# A Nanobody on an Acidic, Partly Greasy Face of a Protein Disulfide Isomerase

## The two chains and the site

The target is a protein disulfide isomerase from Psychromonas, shown here as a single chain that may be one domain of the whole protein. The binder is a nanobody, a small antibody domain that makes its contacts through three loops, CDR1, CDR2 and CDR3. Residues in both chains are numbered sequentially along the sequences shown.

Target sequence: MQGELYFIYDLYCPWSYASTALIKRIQKKYTQLEIHLCHCDHYDGTSSAGYDQVQRVKAETNMRFSAEYLRFVDSPKKSTVLMNFMTWVQEKQPKKALEILSALQDMHFVDGMILGSKRDFNFIIEDFKLSPPNKVFQDKLTNESEYALSELQELQEFMGTNAFPALLLCVDDNAVLLDHARYLNDENAMITYIETLLESK

Starting binder sequence: QVQLQESGGGLVQAGGSLRLSCVASGRTFRSYIDVWFRQAPGKERKFVAAILLNEINYAESVKGRFTISRDNAKNTVHLQMNSLKPEDTAVYYCHSLSLKKRKSYWGKGTQVTVSS

Everything said here about structure and binding comes from computation; none of it has been measured.

The site on the target combines three kinds of surface. Helical residues supply Y147, A148, E151, L152, E154, L155 and F158, a mixture of acidic and nonpolar side chains. Strands supply E4, Y6, E34, H36, C38, C170, N174 and A175. A loop adds two aspartates, D172 and D173. In the starting model, the binder's CDR3 lies along the glutamates and leucines of the helical part and reaches E4 and E34 through K100. CDR2 covers F158 and A175, while CDR1 sits near E4, F158 and D172.

## CDR3 along the helical residues

The first candidate carries H95Y + R102Y, both in CDR3. In the starting design, H95 hydrogen-bonds to the target's E154, while R102 packs against C38 and hydrogen-bonds to the backbone of A148. Predicted affinity decreases sharply, and the starting design remains the best design so far. The model no longer settles on a placement it can trust, so there are no new contacts to read. Two added aromatic rings may be more than this loop can accommodate, but the pair does not show which mutation matters more.

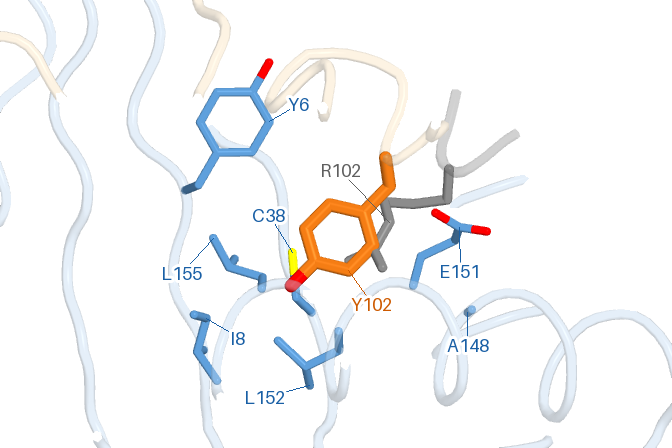
Close-up of R102Y with target residues Y6, C38, A148, E151, L152 and L155; the old side chain is gray, the new one orange and the target's residues blue. The close-ups each come from a single predicted structure, whose polar contacts are dashed; some don't hold up in repeat predictions, and the text doesn't count them.

The next candidate has a single mutation, L97Y, in the middle of CDR3. L97 rests against the target's E151 and E154. This mutation is predicted to impair binding severely, and the best design so far is unchanged. Again the model gives no dependable position for the new side chain. Tyrosine is larger than leucine and brings a polar hydroxyl, and either feature could be unwelcome here.

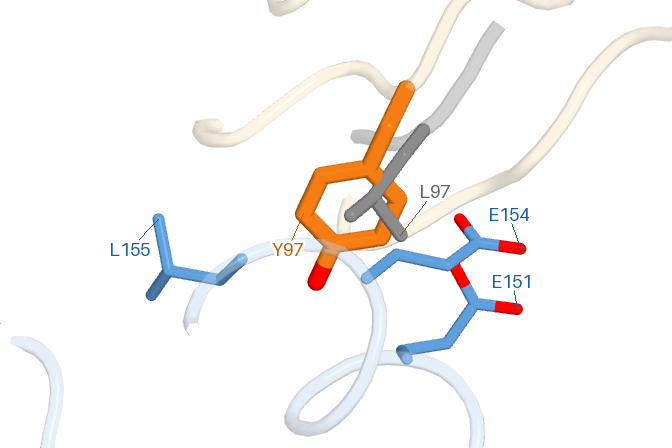
Close-up of L97Y beside target residues E151, E154 and L155.

## CDR2 around F158

A50 lies in CDR2 and packs on the target's F158. The candidate A50M puts a longer, flexible side chain in its place. Predicted binding is weaker, and the candidate is set aside. M50 still packs on F158 but reaches no additional target residue. Nearby, the binder's N54 gains packing on D173 while R30 loses its packing on D172. The likely reading is that the extra bulk costs more than it returns at a position where the small residue already makes the same contact.

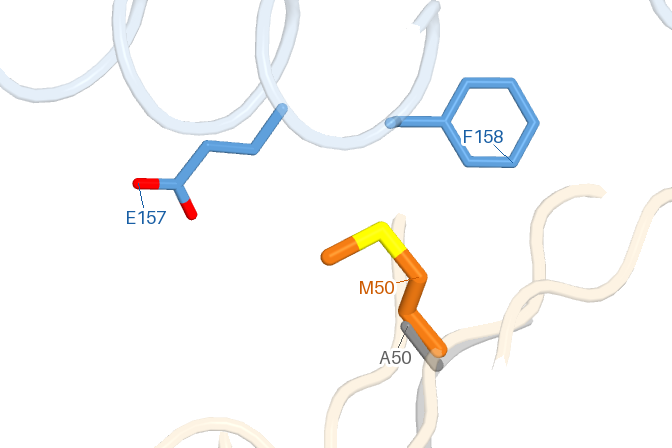
Close-up of A50M with target residues E157 and F158.

N57, also in CDR2, packs on F158 and hydrogen-bonds to that residue's backbone. The next candidate carries N57K. Its predicted affinity increases, and it becomes the best design so far. K57 keeps the packing on F158 but gives up the hydrogen bond; elsewhere, R30 no longer packs on D172 and S104 loses a hydrogen bond to Y147. The listed contacts therefore do not account for the gain. One possibility is that a positive charge suits a face this rich in acidic residues, although the model shows no salt bridge from K57.

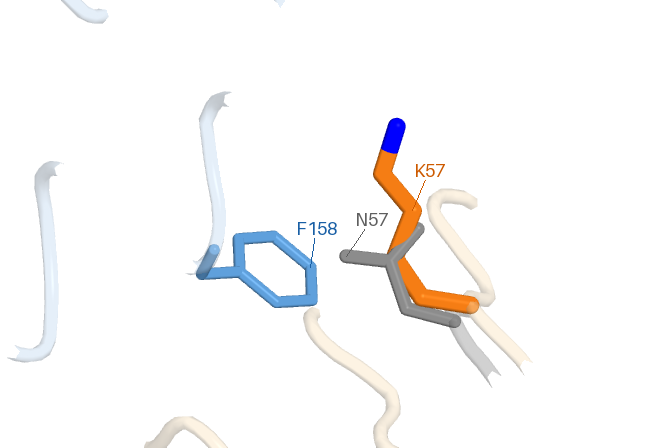
Close-up of N57K against target residue F158.

## The D172–D173 loop

In the new best design so far, R30 of CDR1 hydrogen-bonds to the backbone of the target's D172 and forms a salt bridge with D173. N54 of CDR2 shares a backbone-to-backbone hydrogen bond with D173, hydrogen-bonds to N174 and to the backbone of A175, and packs on N174. The next candidate replaces both residues, as R30Y + N54K. The pair is predicted to impair binding, and the best design so far stays in place. Y30 finds no lasting contact with the target. K54 keeps the backbone hydrogen bond and packs on D173, but its other contacts with N174 and A175 are gone. Losing that much polar contact at once plausibly explains the drop, though the pair cannot divide the cost between the two positions.

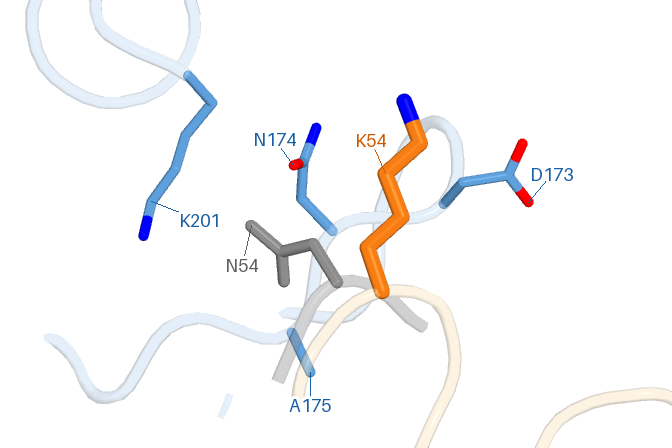
Close-up of N54K with target residues D173, N174, A175 and K201.

R30 now changes alone. The candidate R30G removes the whole side chain that bonds to D172 and D173. Predicted binding is essentially unchanged, and the design with R30 is kept. G30 makes only a marginal contact with the target's E4. At the same time, R102 gains packing on C38 and N54 loses its packing on N174. The result suggests that the arginine's bonds, although they look favorable, contribute little to the prediction. It also makes N54K the likelier source of the previous loss, without proving it.

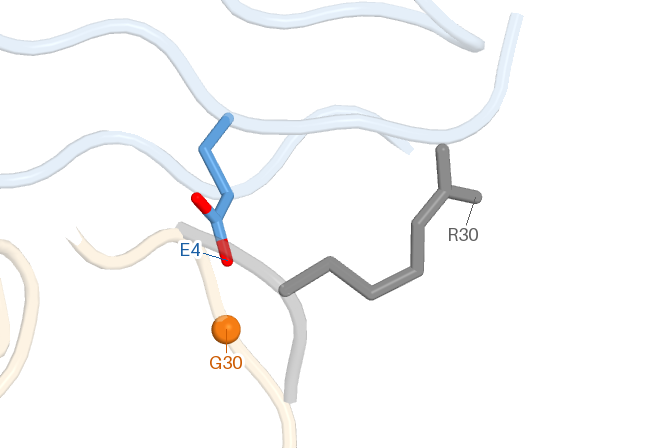
Close-up of R30G near target residue E4, with the old binder laid onto the new pose.

## The E4 edge and the centre of CDR3

The next candidate combines S31V in CDR1 with L97V in CDR3. S31 hydrogen-bonds to the target's E4, and L97 packs on E151 and E154. Predicted binding is reduced, and the best design so far carries on unaltered. V31 exchanges the hydrogen bond for packing on Y6 and C170, while V97 still touches both glutamates. R30 also moves its salt bridge from D173 to E4. The lost hydrogen bond and the smaller side chain at 97 are both reasonable suspects, and the pair leaves their shares unresolved.

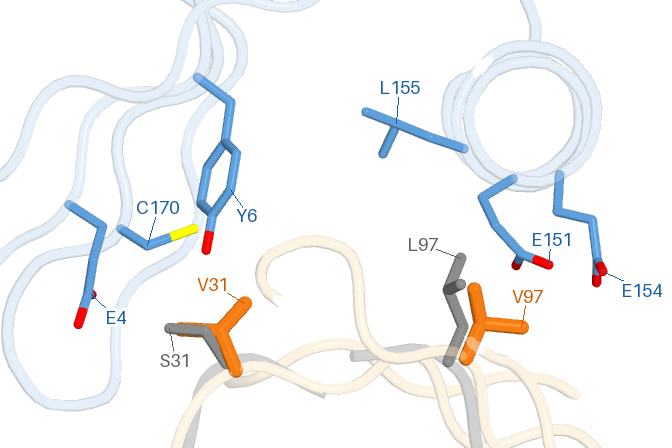
Close-up of S31V and L97V with target residues E4, Y6, E151, E154, L155 and C170.

Position 97 comes up again on its own, this time as L97F, with the leucine still packed on E151 and E154. Predicted affinity decreases, and leucine is retained. F97 keeps both glutamate contacts and adds L155, so the side chain's own contacts do not explain the decline. Around it, R30 again shifts its salt bridge from D173 to E4, and N54 no longer packs on N174. A larger aromatic group may fit only by disturbing its surroundings, which would also agree with the result for tyrosine.

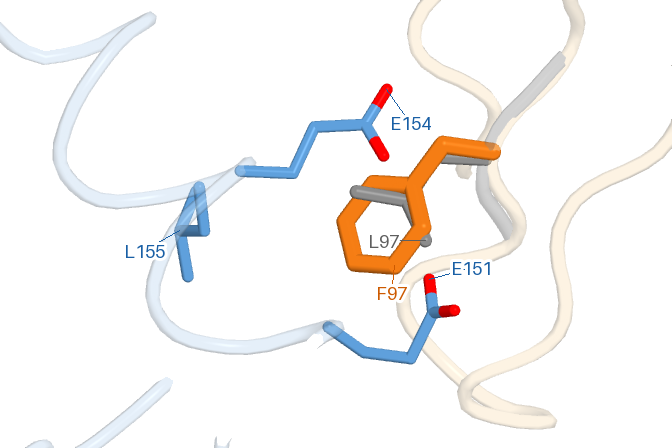
Close-up of L97F with target residues E151, E154 and L155.

Two residues further along CDR3, L99 packs on the target's Y6 and L155. The next candidate carries L99Y. Predicted binding is much weaker, and the candidate goes no further. The modelled complex loses its well-defined placement, so no replacement contacts can be described. The nonpolar leucine probably suits this contact better than a larger side chain with a hydroxyl group.

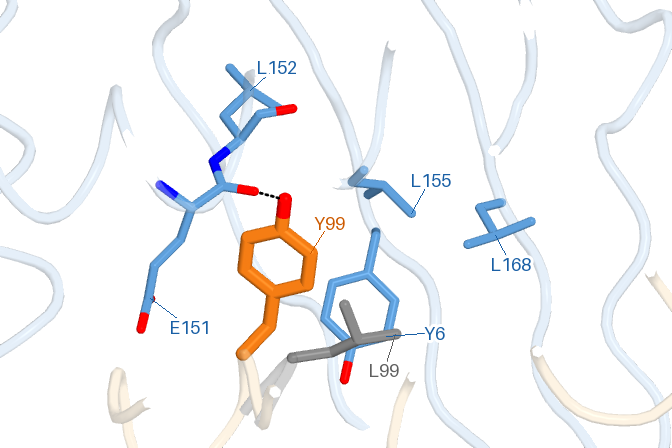
Close-up of L99Y with target residues Y6, E151, L152, L155 and L168.

K100 sits beside L99, packing on the target's E4 and H36 and forming salt bridges with E4 and E34. The candidate K100S shortens this side chain and removes its charge. It is predicted to bind less well, and K100 stays. S100 only grazes Y6 and H36, and both salt bridges disappear. Here the contacts and the outcome agree: a positive charge between two glutamates is easy to justify, and serine cannot replace it.

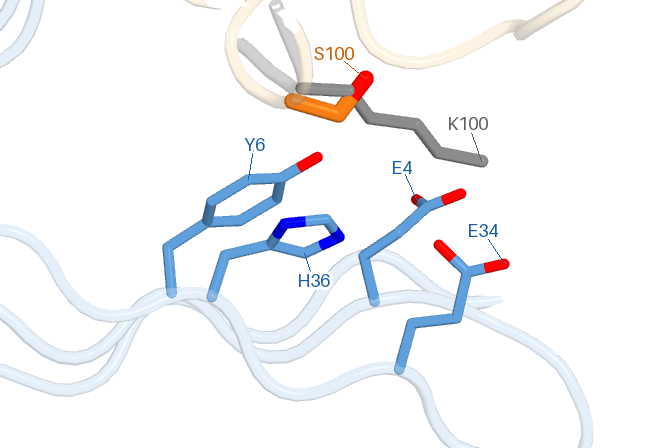
Close-up of K100S with target residues E4, Y6, E34 and H36.

## The F158–A175 patch and its neighbours

The next candidate joins I33L in CDR1 to E55L in CDR2. I33 packs on the target's L155 and F158, and E55 packs on F158 and A175. Predicted affinity increases by a large margin, and this becomes the best design so far. L33 keeps F158 but not L155, while L55 covers the same two residues as the glutamate did. R30 loses its hydrogen bond to the backbone of D172, and N54 loses the one to N174, so the gain does not come from a longer list of contacts. A nonpolar side chain in place of a charged one against F158 and A175 is a plausible cause, but the two mutations arrive together and neither can claim the result.

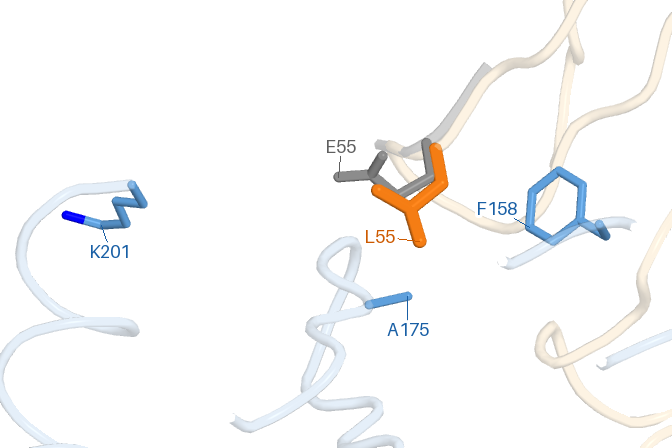
Close-up of E55L with target residues F158, A175 and K201.

L53 of CDR2 packs on the target's C170, D173, N174 and A175, while K100 still holds its salt bridges with E4 and E34. The next candidate changes both, as L53Y + K100E. Predicted binding is weaker, and the double mutant is not carried forward. Y53 keeps every leucine contact and adds D172. E100 still packs on H36, but it now places a negative charge close to the negatively charged E34. That repulsion is the clearest likely cause, and the earlier serine result also favors lysine at 100. The effect of L53Y by itself remains unknown.

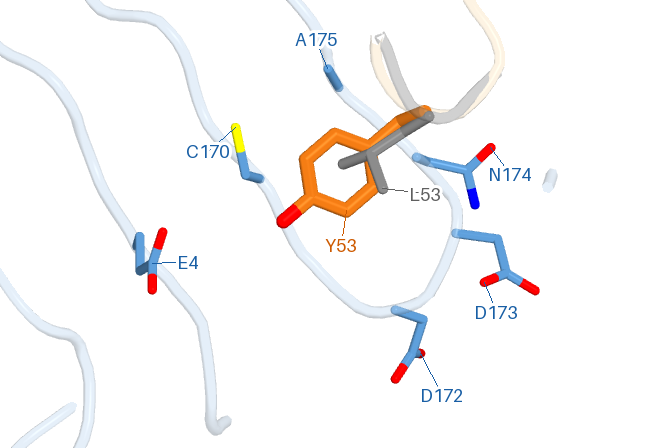
Close-up of L53Y with target residues E4, C170, D172, D173, N174 and A175.

Position 33 now changes alone. L33 packs on F158, and the candidate L33N puts a polar amide there. The mutation is predicted to impair binding greatly, and L33 remains. The model cannot place the altered binder with confidence. A polar group facing an aromatic ring, where a nonpolar one had packed, is a likely reason.

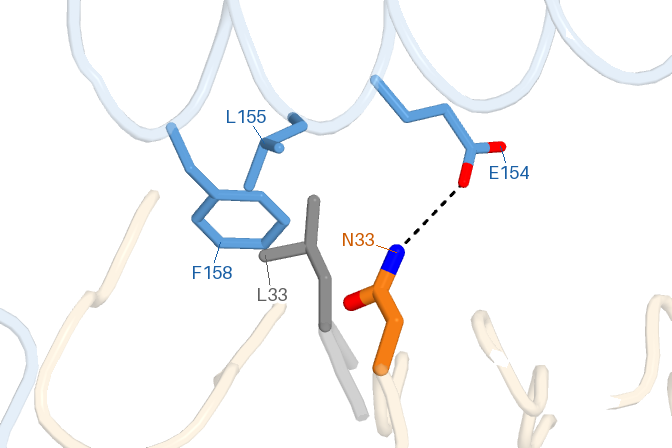
Close-up of L33N with target residues E154, L155 and F158.

## The C38–L152 end of CDR3

In the best design so far, R102 has only slight contact with the target's L37, C38, Y147, A148 and E151. The next candidate carries R102L. Predicted binding is improved, and the candidate takes over as the best design so far. L102 packs on C38, A148, E151 and L152, turning a loose association into a defined one. A nonpolar side chain is a natural partner for C38, A148 and L152, which probably outweighs the loss of a positive charge near E151.

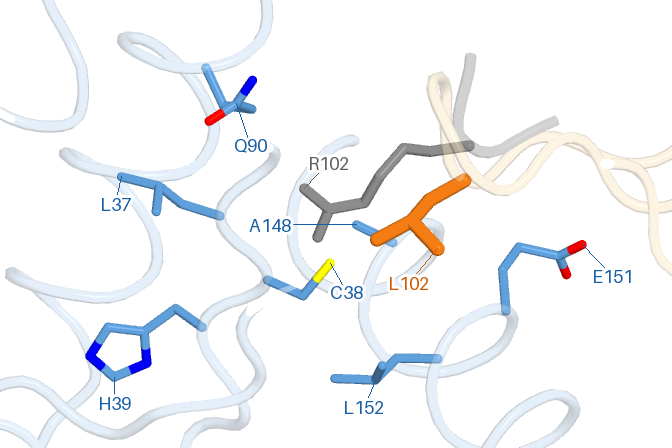
Close-up of R102L with target residues L37, C38, H39, Q90, A148, E151 and L152.

L99 still packs on Y6 and L155 when the next candidate introduces L99F. Predicted affinity falls steeply, and L99 is retained. F99 touches the same two residues, so its own contacts do not reveal the problem. The neighbouring L102, however, loses its packing on C38 and E151. Phenylalanine has no hydroxyl, so the greater size of an aromatic ring may be the shared difficulty with tyrosine here.

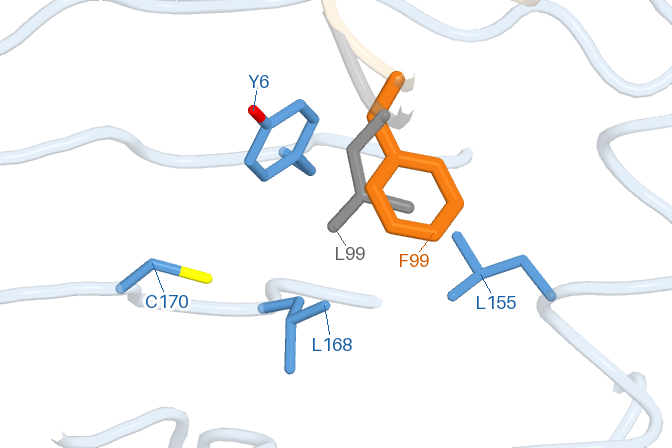
Close-up of L99F with target residues Y6, L155, L168 and C170.

S104, near the end of CDR3, uses its backbone to hydrogen-bond to the target's Y147 and E151, and its side chain to hydrogen-bond to E151. The candidate S104A removes the side-chain hydroxyl. Predicted binding is unchanged for practical purposes, and the serine version is kept. A104 retains the backbone hydrogen bond to Y147 but loses both bonds to E151, while S31 gains packing on Y6. The hydroxyl's bond therefore seems to add little to the prediction.

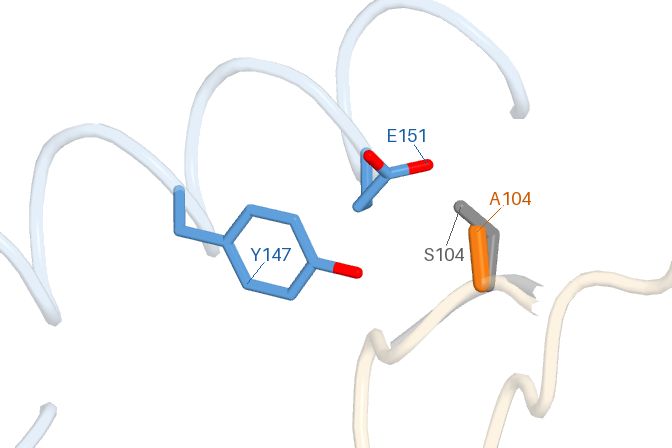
Close-up of S104A with target residues Y147 and E151.

## The final interface

The best design overall is the one that carries N57K, I33L, E55L and R102L together. Its predicted affinity is far higher than that of the starting design, and its modelled interface is confident.

Final binder sequence: QVQLQESGGGLVQAGGSLRLSCVASGRTFRSYLDVWFRQAPGKERKFVAAILLNLIKYAESVKGRFTISRDNAKNTVHLQMNSLKPEDTAVYYCHSLSLKKLKSYWGKGTQVTVSS

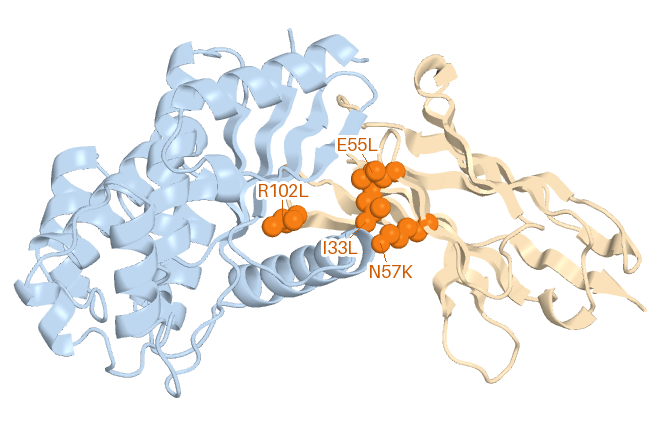
The whole final complex, with the target in pale blue, the binder in pale orange and the side chains that differ from the start shown as orange spheres.

## What this target wants from a binder

The predictions favor a binder that sets nonpolar side chains against the greasy parts of the site and a positive charge between its glutamates. Around F158 and A175, position 33 wants a nonpolar residue: leucine serves well and asparagine is strongly disfavored, although leucine's advantage over isoleucine is untested alone. Leucine at 55 belongs to the pair with the largest predicted gain, so it is a good choice with shared credit. Position 50 is better small, as alanine, than filled with methionine. Lysine at 57 is favored over asparagine, for reasons the contacts leave open.

In CDR3, leucines at 97 and 99 carry much of the modelled contact with the helical residues. Both positions disfavor tyrosine and phenylalanine, most severely at 99, even where the aromatic ring keeps the leucine's contacts. Valine at 97 appears only alongside a change at 31, so its own cost is uncertain. Leucine at 102 suits C38, A148 and L152 better than arginine does. Lysine at 100 answers E4 and E34; losing its charge is unfavorable, and a glutamate there is best avoided, though it was seen only together with L53Y.

Not every visible bond deserves protection. Glycine at 30 and alanine at 104 each remove hydrogen bonds with almost no predicted effect. By contrast, N54, S31 and H95 were altered only in combination, so keeping them is prudent rather than proven. The broader lesson is to match the character and size of each side chain to the surface it meets, since the number of contacts alone is a poor guide to these predictions.